Picture a protein surface where aromatic and aliphatic side chains sit among charged helices and an acidic stretch of strand. A binder has to cover the greasy parts without stranding charges or backbone groups that would otherwise be comfortable in water. That is the problem posed by our target, a GNAT family acetyltransferase from Oscillospiraceae. Nobody has measured binding here; every structure and outcome comes from a prediction.

Here is the target: MLWKKENKLKIRTAGVQDLETVSRIHALSWKTAYRGILPDDFLDQLSYRRWVAPLKDMMEQGLEIRVIEEEEKPFGCITFSAARDQAFAGWGEIVSFHLLLEARGKGYGRLLIQDAMRQLKEKGYSKIYLWVLEKNERARRFYEKNGFTWNGDRLEGEEGGRKVTDLRYVLSFPKTNLS

And here is the starting minibinder, 63 residues long: MSELERKIEEVEETPLYRRIRRYFPTEEEREEARRFMRRLIEEYGYTDPEAIAQLLLYFLFNV

The predicted pose of the binder on its target:
Amino acid sequence: MLWKKENKLKIRTAGVQDLETVSRIHALSWKTAYRGILPDDFLDQLSYRRWVAPLKDMMEQGLEIRVIEEEEKPFGCITFSAARDQAFAGWGEIVSFHLLLEARGKGYGRLLIQDAMRQLKEKGYSKIYLWVLEKNERARRFYEKNGFTWNGDRLEGEEGGRKVTDLRYVLSFPKTNLS
Amino acid sequence: MSELERKIEEVEETPLYRRIRRYFPTEEEREEARRFMRRLIEEYGYTDPEAIAQLLLYFLFNV
Repeated sequence: MLWKKENKLKIRTAGVQDLETVSRIHALSWKTAYRGILPDDFLDQLSYRRWVAPLKDMMEQGLEIRVIEEEEKPFGCITFSAARDQAFAGWGEIVSFHLLLEARGKGYGRLLIQDAMRQLKEKGYSKIYLWVLEKNERARRFYEKNGFTWNGDRLEGEEGGRKVTDLRYVLSFPKTNLS
Repeated sequence: MSELERKIEEVEETPLYRRIRRYFPTEEEREEARRFMRRLIEEYGYTDPEAIAQLLLYFLFNV
């Protein structure tokens, strides 16, 4: 018999006390989503605490963190701020976006990114961007389905001794006709 | 010292870089960061040391 049980799904703002949880989500997501893109030994050695310090530092600079939870169990996070690239001054930026593997196929990614876009729009940004690995085709398709497009910018770097390329994906919010 | 090396040292002397350098604890990671800085300066034309230091954080967070 199906009894009404509150499968409480919520998106909430993370604080400093959540940073070990948020960092663990980053690490677990990297170890799964970047398999085949980044070196296995690099991914296998990632500490669950790798992002605690940099997230704290960025929160002091205005980074916001949203977490999606089901029955108080976290399944994903998204972080966003004013654009870090000075060439994009006045833009917003999605800095990171990660889901646990068991959260895939539940629509949580769409809910979480749309929540972040809503937050950024309410802060007054008309344009936002993110960086996505060129070889992460699943993520690129996801962002395209959510209204992002590649603007042609590339940023070449290295992760774990492997050369990688990031692509800048952009989105413009609809302009309100106010004068 | 080359002009490129002087620009890299200027980045490494910024307050922001001094704060974030602990995220590159191995010599290998620091060399990766320096190679990235060279690319930003030579290929992308960045000149502001603070902006270059901020861009080092992109690869920590990849979306």

The binder meets the target with its second, third and fourth helices and a short C-terminal tail. Every change is made in the binder, on the best design so far, and we keep it only if the prediction improves.

We begin with Arg19→Ala/Arg35→Lys. Arg19, in helix 2, forms a salt bridge with the target's Glu60, and Arg35, in helix 3, forms one with its Glu158. The pair is predicted to be unfavorable for binding. No reliable placement emerges. Weakened charge pairing may be responsible, but we cannot say at which position.

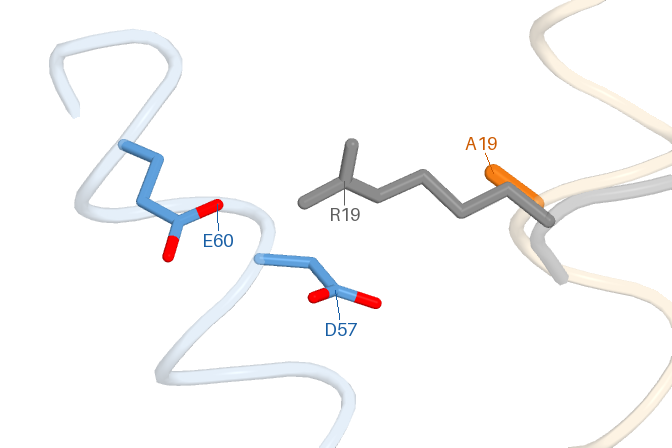
Arg19→Ala near the target's Asp57 and Glu60, with the old side chain in gray, the new one in orange and target residues in blue. Throughout, dashed lines are the polar contacts of just the one model drawn; a bond that most other predictions lack is treated as absent in the text.

Next comes Glu29→Asp, in helix 3, where the glutamate only grazes the target's Arg50. This variant is likely on par with the starting design. The shorter acid finds no lasting partner, and binder Tyr58 loses touch with the target's Tyr129 and Trp131. Apparently little depends on these contacts here.

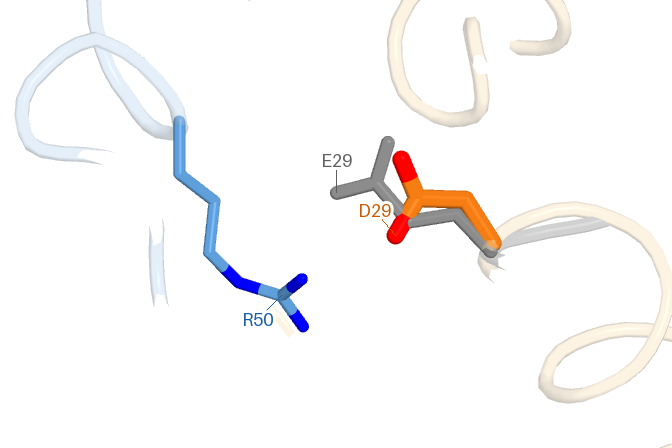
Glu29→Asp beside the target's Arg50, with the old binder laid onto the new pose.

Now take Glu29→Ala/Phe61→Met. Besides that marginal glutamate, this replaces a tail ring lying against the target's Trp51, Pro54, Leu55, Met58, Val95 and Ser96. We expect this binder to hold the target less tightly. Its position becomes uncertain. A flexible methionine may fill that hydrophobic pocket poorly, though the alanine could also contribute.

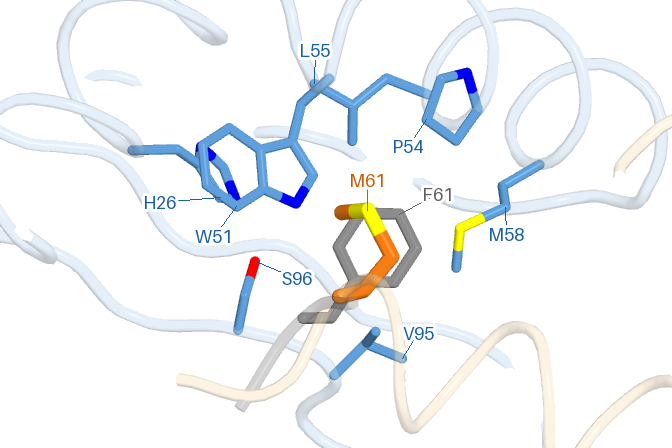
Phe61→Met among the target's His26, Trp51, Pro54, Leu55, Met58, Val95 and Ser96.

Consider Phe59→Leu/Val63→Ala. Phe59, in helix 4, rests on the target's Leu155, Gly157, Glu159 and Val164. The terminal Val63 touches its Ser96, Trp131 and Tyr143, with a backbone hydrogen bond to Tyr34. The prediction is improved binding, and we carry both changes forward. Leu59 makes only glancing contacts, while Ala63 settles against the target's Leu130 and Tyr143 and bonds backbone to backbone with Trp131. Binder Asn62 stops packing on the target's Trp30 and Tyr34 but gains a side-chain hydrogen bond to the latter. Less bulk may let the tail reach the strand, although neither change can take the credit alone.

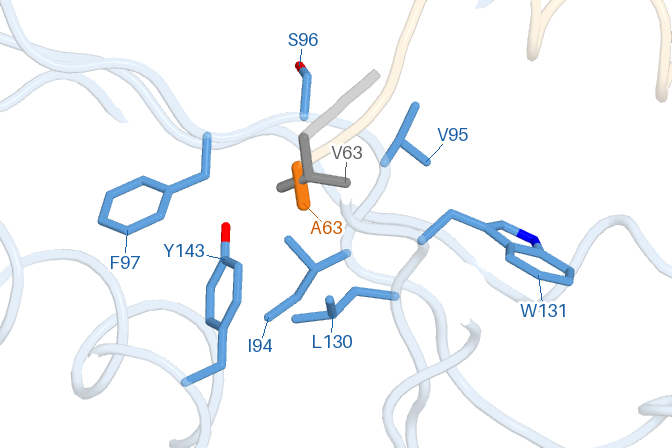
Val63→Ala near the target's Ile94, Val95, Ser96, Phe97, Leu130, Trp131 and Tyr143.

In Arg39→Lys/Leu60→Gln, the helix 3 arginine forms a salt bridge with the target's Glu156. The leucine, closing helix 4, lies on its Pro54 and hydrogen-bonds through the backbone to Trp51. The combination is computed to be strongly unfavorable, and it yields no dependable pose. A polar amide may suit the proline surface badly, or lysine may be a poor substitute for arginine.

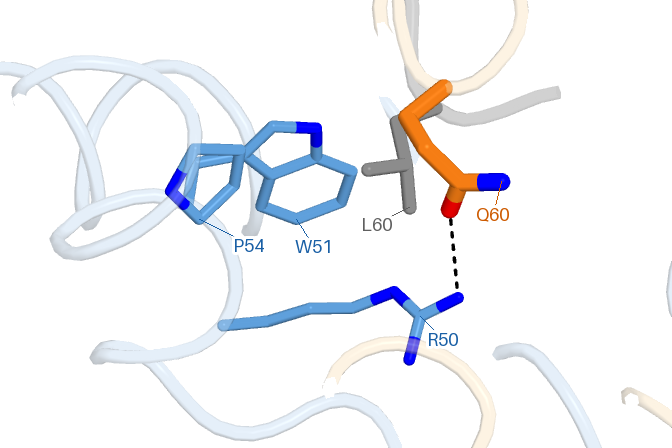
Leu60→Gln beside the target's Arg50, Trp51 and Pro54.

Leu59→Ile alters a residue that just brushes the target's Trp30, Glu158 and Glu159. It likely binds about as well as the best design so far. Isoleucine still skims Trp30 and Glu159, so there is probably no snug pocket to tell the isomers apart.

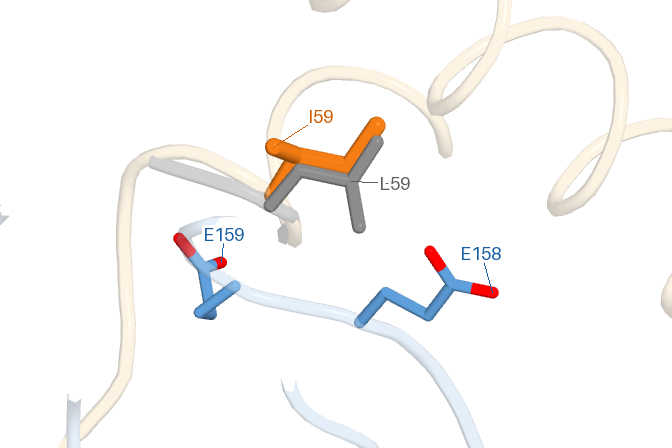
Leu59→Ile near the target's Glu158 and Glu159.

Asp48→Leu takes us to the loop before helix 4, where the aspartate leans on the target's Gln86. With this change, the binder is expected to attach far less tightly. No convincing complex forms, and that modest contact hardly explains why. Aspartates often cap the start of a helix, so the cost may lie within the binder's own fold.

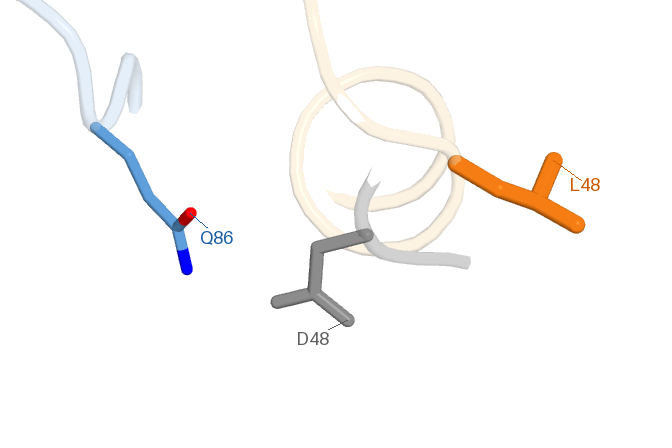
Asp48→Leu near the target's Gln86, with the variant laid onto the earlier design's pose.

With Leu60→Phe we return to the leucine on the target's Pro54. Modelled binding is essentially unaltered. The ring keeps that packing and the backbone bond to Trp51, and reaches the target's Arg50 too. Meanwhile, binder Arg39 comes near the target's like-charged Lys163. There seems to be room for a larger hydrophobe, but no net reward.

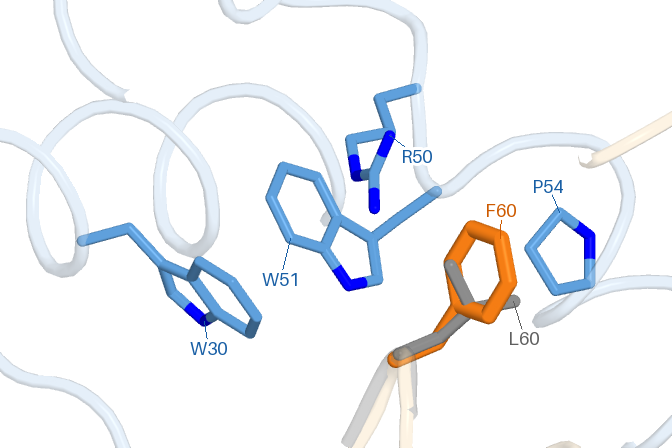
Leu60→Phe among the target's Trp30, Arg50, Trp51 and Pro54.

Leu60→His puts a different ring in place of the same leucine. It is predicted to be highly unfavorable for binding, and the binder finds no settled position. Since phenylalanine fits, size is an unlikely cause. Polarity is the better guess, and it would fit the glutamine variant too.

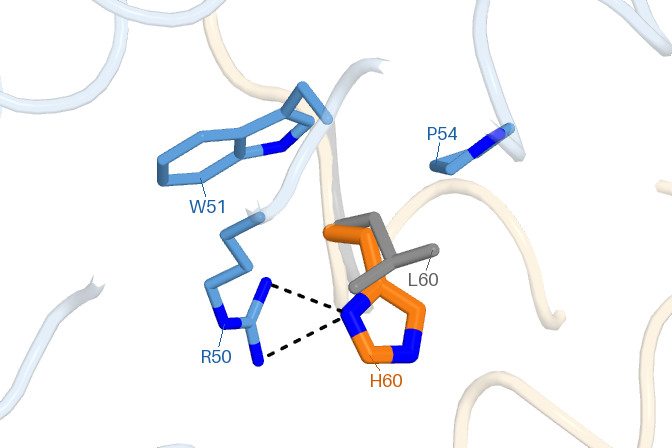
Leu60→His beside the target's Arg50, Trp51 and Pro54.

Then we have Arg19→Leu/Tyr58→Phe. Arg19 now barely reaches the target's Asp57. Tyr58, in helix 4, packs against its Arg84, Glu93, Trp131 and Leu155, and hydrogen-bonds to Glu93 and Tyr129. This variant probably matches the best design so far. Leu19 still grazes Asp57, and Phe58 retains only the packing on Trp131 and Leu155. That suggests the ring matters more than the hydroxyl.

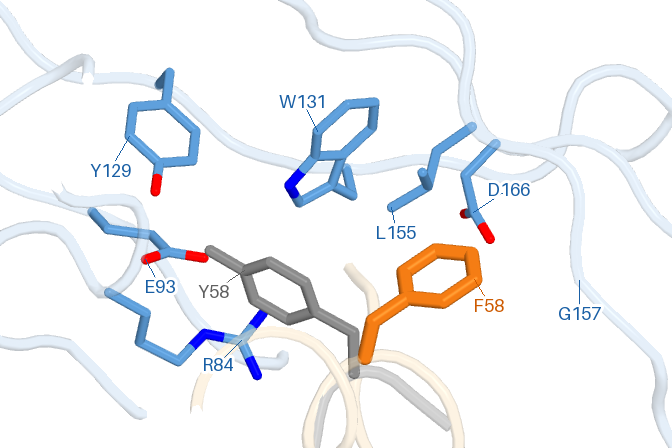
Tyr58→Phe among the target's Arg84, Glu93, Tyr129, Trp131, Leu155, Gly157 and Asp166.

Glu32→Phe replaces a helix 3 acid that presses against the target's similarly charged Glu158 and hydrogen-bonds to the backbone of its Gly161. The binder is then expected to bind much more weakly. It has no trustworthy pose. Presumably, relieving the repulsion cannot make up for losing the hydrogen bond and pushing a bulky ring against a polar turn.

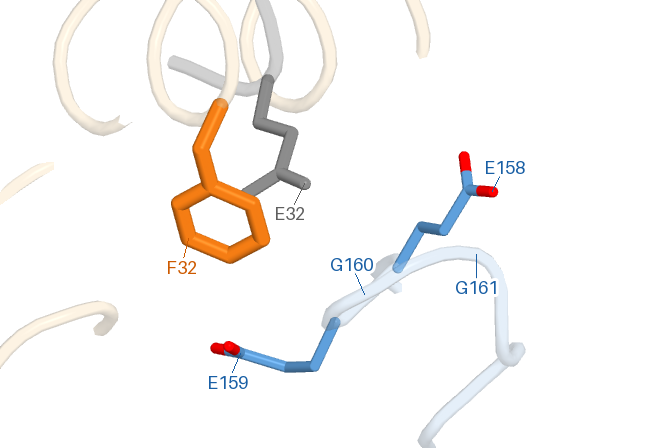
Glu32→Phe beside the target's Glu158, Glu159, Gly160 and Gly161.

Phe61→Ile changes the tail residue now enclosed by the target's His26, Trp51, Pro54, Leu55, Met58 and Val95. The computed result is severely impaired binding, with no well-defined placement. Isoleucine is hydrophobic but shorter and branched, so the pocket seems to need the reach and flat face of a ring. The methionine variant is consistent with that.

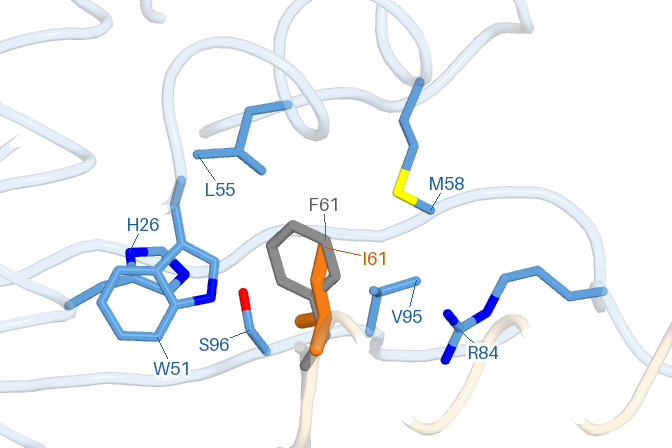
Phe61→Ile among the target's His26, Trp51, Leu55, Met58, Arg84, Val95 and Ser96.

Pro25→Glu sits in the loop between helices 2 and 3, where the proline has no persistent contact with the target. The change is predicted to be strongly favorable, and it joins the best design so far. Glu25 forms a salt bridge with the target's Arg50, and binder Glu32 gains packing on the target's Glu159. The likely benefit is a new charge pair from a previously idle position.

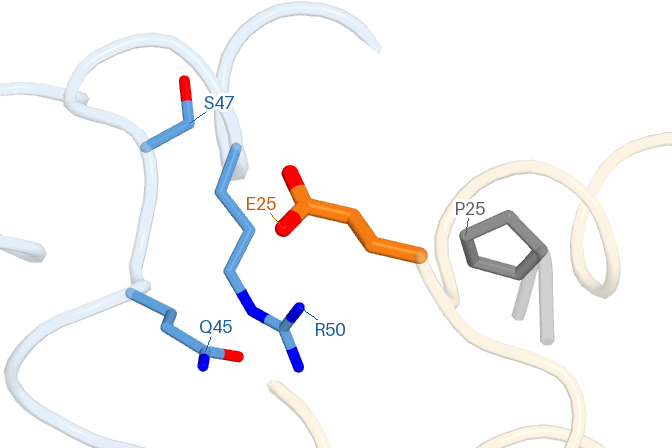
Pro25→Glu near the target's Gln45, Ser47 and Arg50.

In Asp48→Leu/Leu59→Gly, both original residues touch the target only lightly, the aspartate at Gln86 and the leucine at Trp30, Glu158 and Glu159. This is likely a much poorer binder than the best design so far. It cannot be placed with confidence. Glycine may loosen helix 4, but Asp48→Leu was already enough to give such a result.

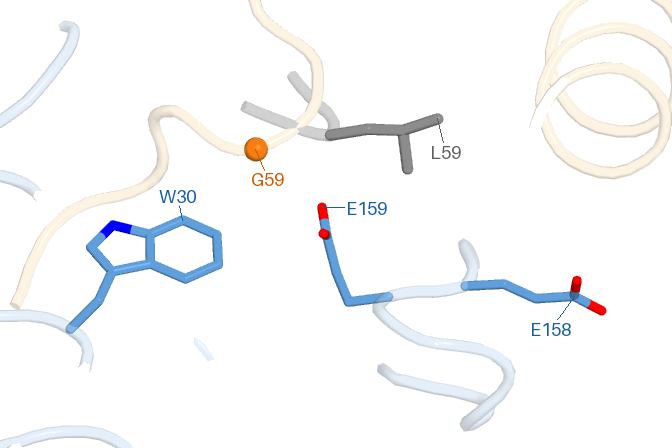
Leu59→Gly near the target's Trp30, Glu158 and Glu159.

Leu57→Thr replaces a helix 4 leucine that rests on the target's Met58. We expect tighter binding to follow, so we keep the threonine. It hydrogen-bonds to the target's Arg84 through both side chain and backbone. The backbone of binder Phe61 also engages that arginine, and binder Tyr23 gains packing on the target's Asp57. A small polar residue probably accommodates the arginine better than leucine does.

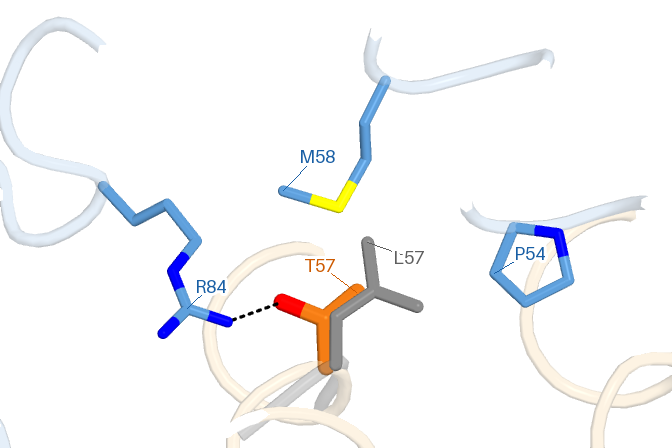
Leu57→Thr near the target's Pro54, Met58 and Arg84.

Arg19→Met changes an arginine that, in the current design, both packs against the target's Asp57 and forms a salt bridge with it. Predicted binding is about unchanged. Methionine preserves the packing, and binder Tyr58 picks up a hydrogen bond to the target's Glu93. As with leucine here, the charge appears dispensable.

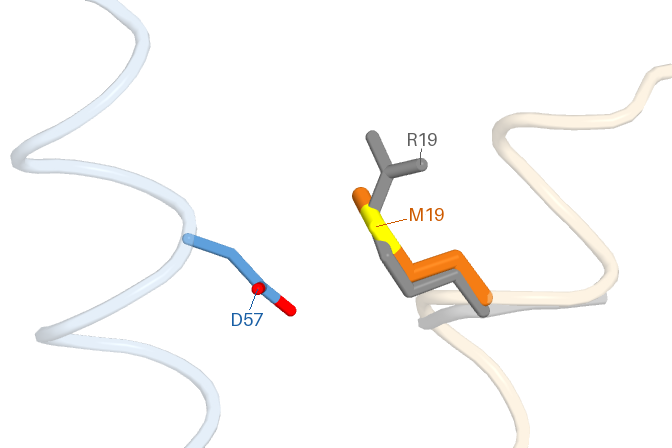
Arg19→Met beside the target's Asp57.

The best design overall therefore carries Pro25→Glu/Leu57→Thr/Phe59→Leu/Val63→Ala. It has a confidently modelled interface and is predicted to bind far better than the start.

Its sequence is: MSELERKIEEVEETPLYRRIRRYFETEEEREEARRFMRRLIEEYGYTDPEAIAQLLTYLLFNA

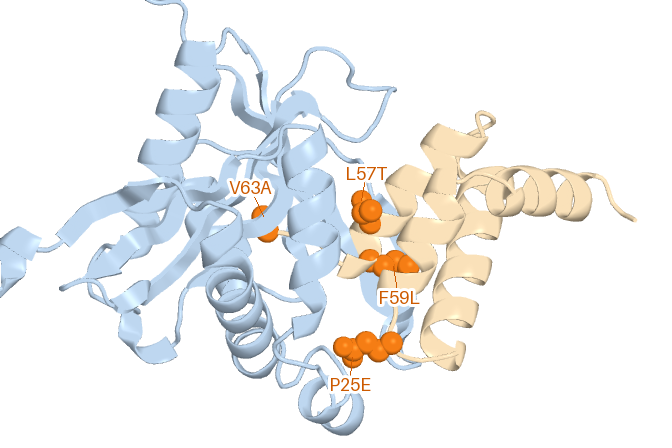
The whole final complex, with the target in pale blue, the binder in pale orange and the side chains that differ from the start as orange spheres.

So what does this target want? The predictions favor a binder anchored by its C-terminal end. That means phenylalanine at 61 in the pocket around the target's Trp51, a nonpolar residue at 60 over its Pro54, and an aromatic ring at 58 against its Trp131 and Leu155. Alanine at 63, whose backbone pairs with the target's strand, is favored together with leucine at 59, where isoleucine also serves.

Around that core, they favor partners for the target's arginines: glutamate at 25 for Arg50 and threonine at 57 for Arg84. Along the target's acidic stretch, the safer choice is to keep binder Glu32, Arg35 and Arg39, though those arginines were only changed alongside other residues. Position 19 can do without its charge. The predictions warn against a polar side chain at 60, trading the ring at 61 for an aliphatic chain, phenylalanine at 32, and leucine in place of binder Asp48, however little that aspartate seems to touch.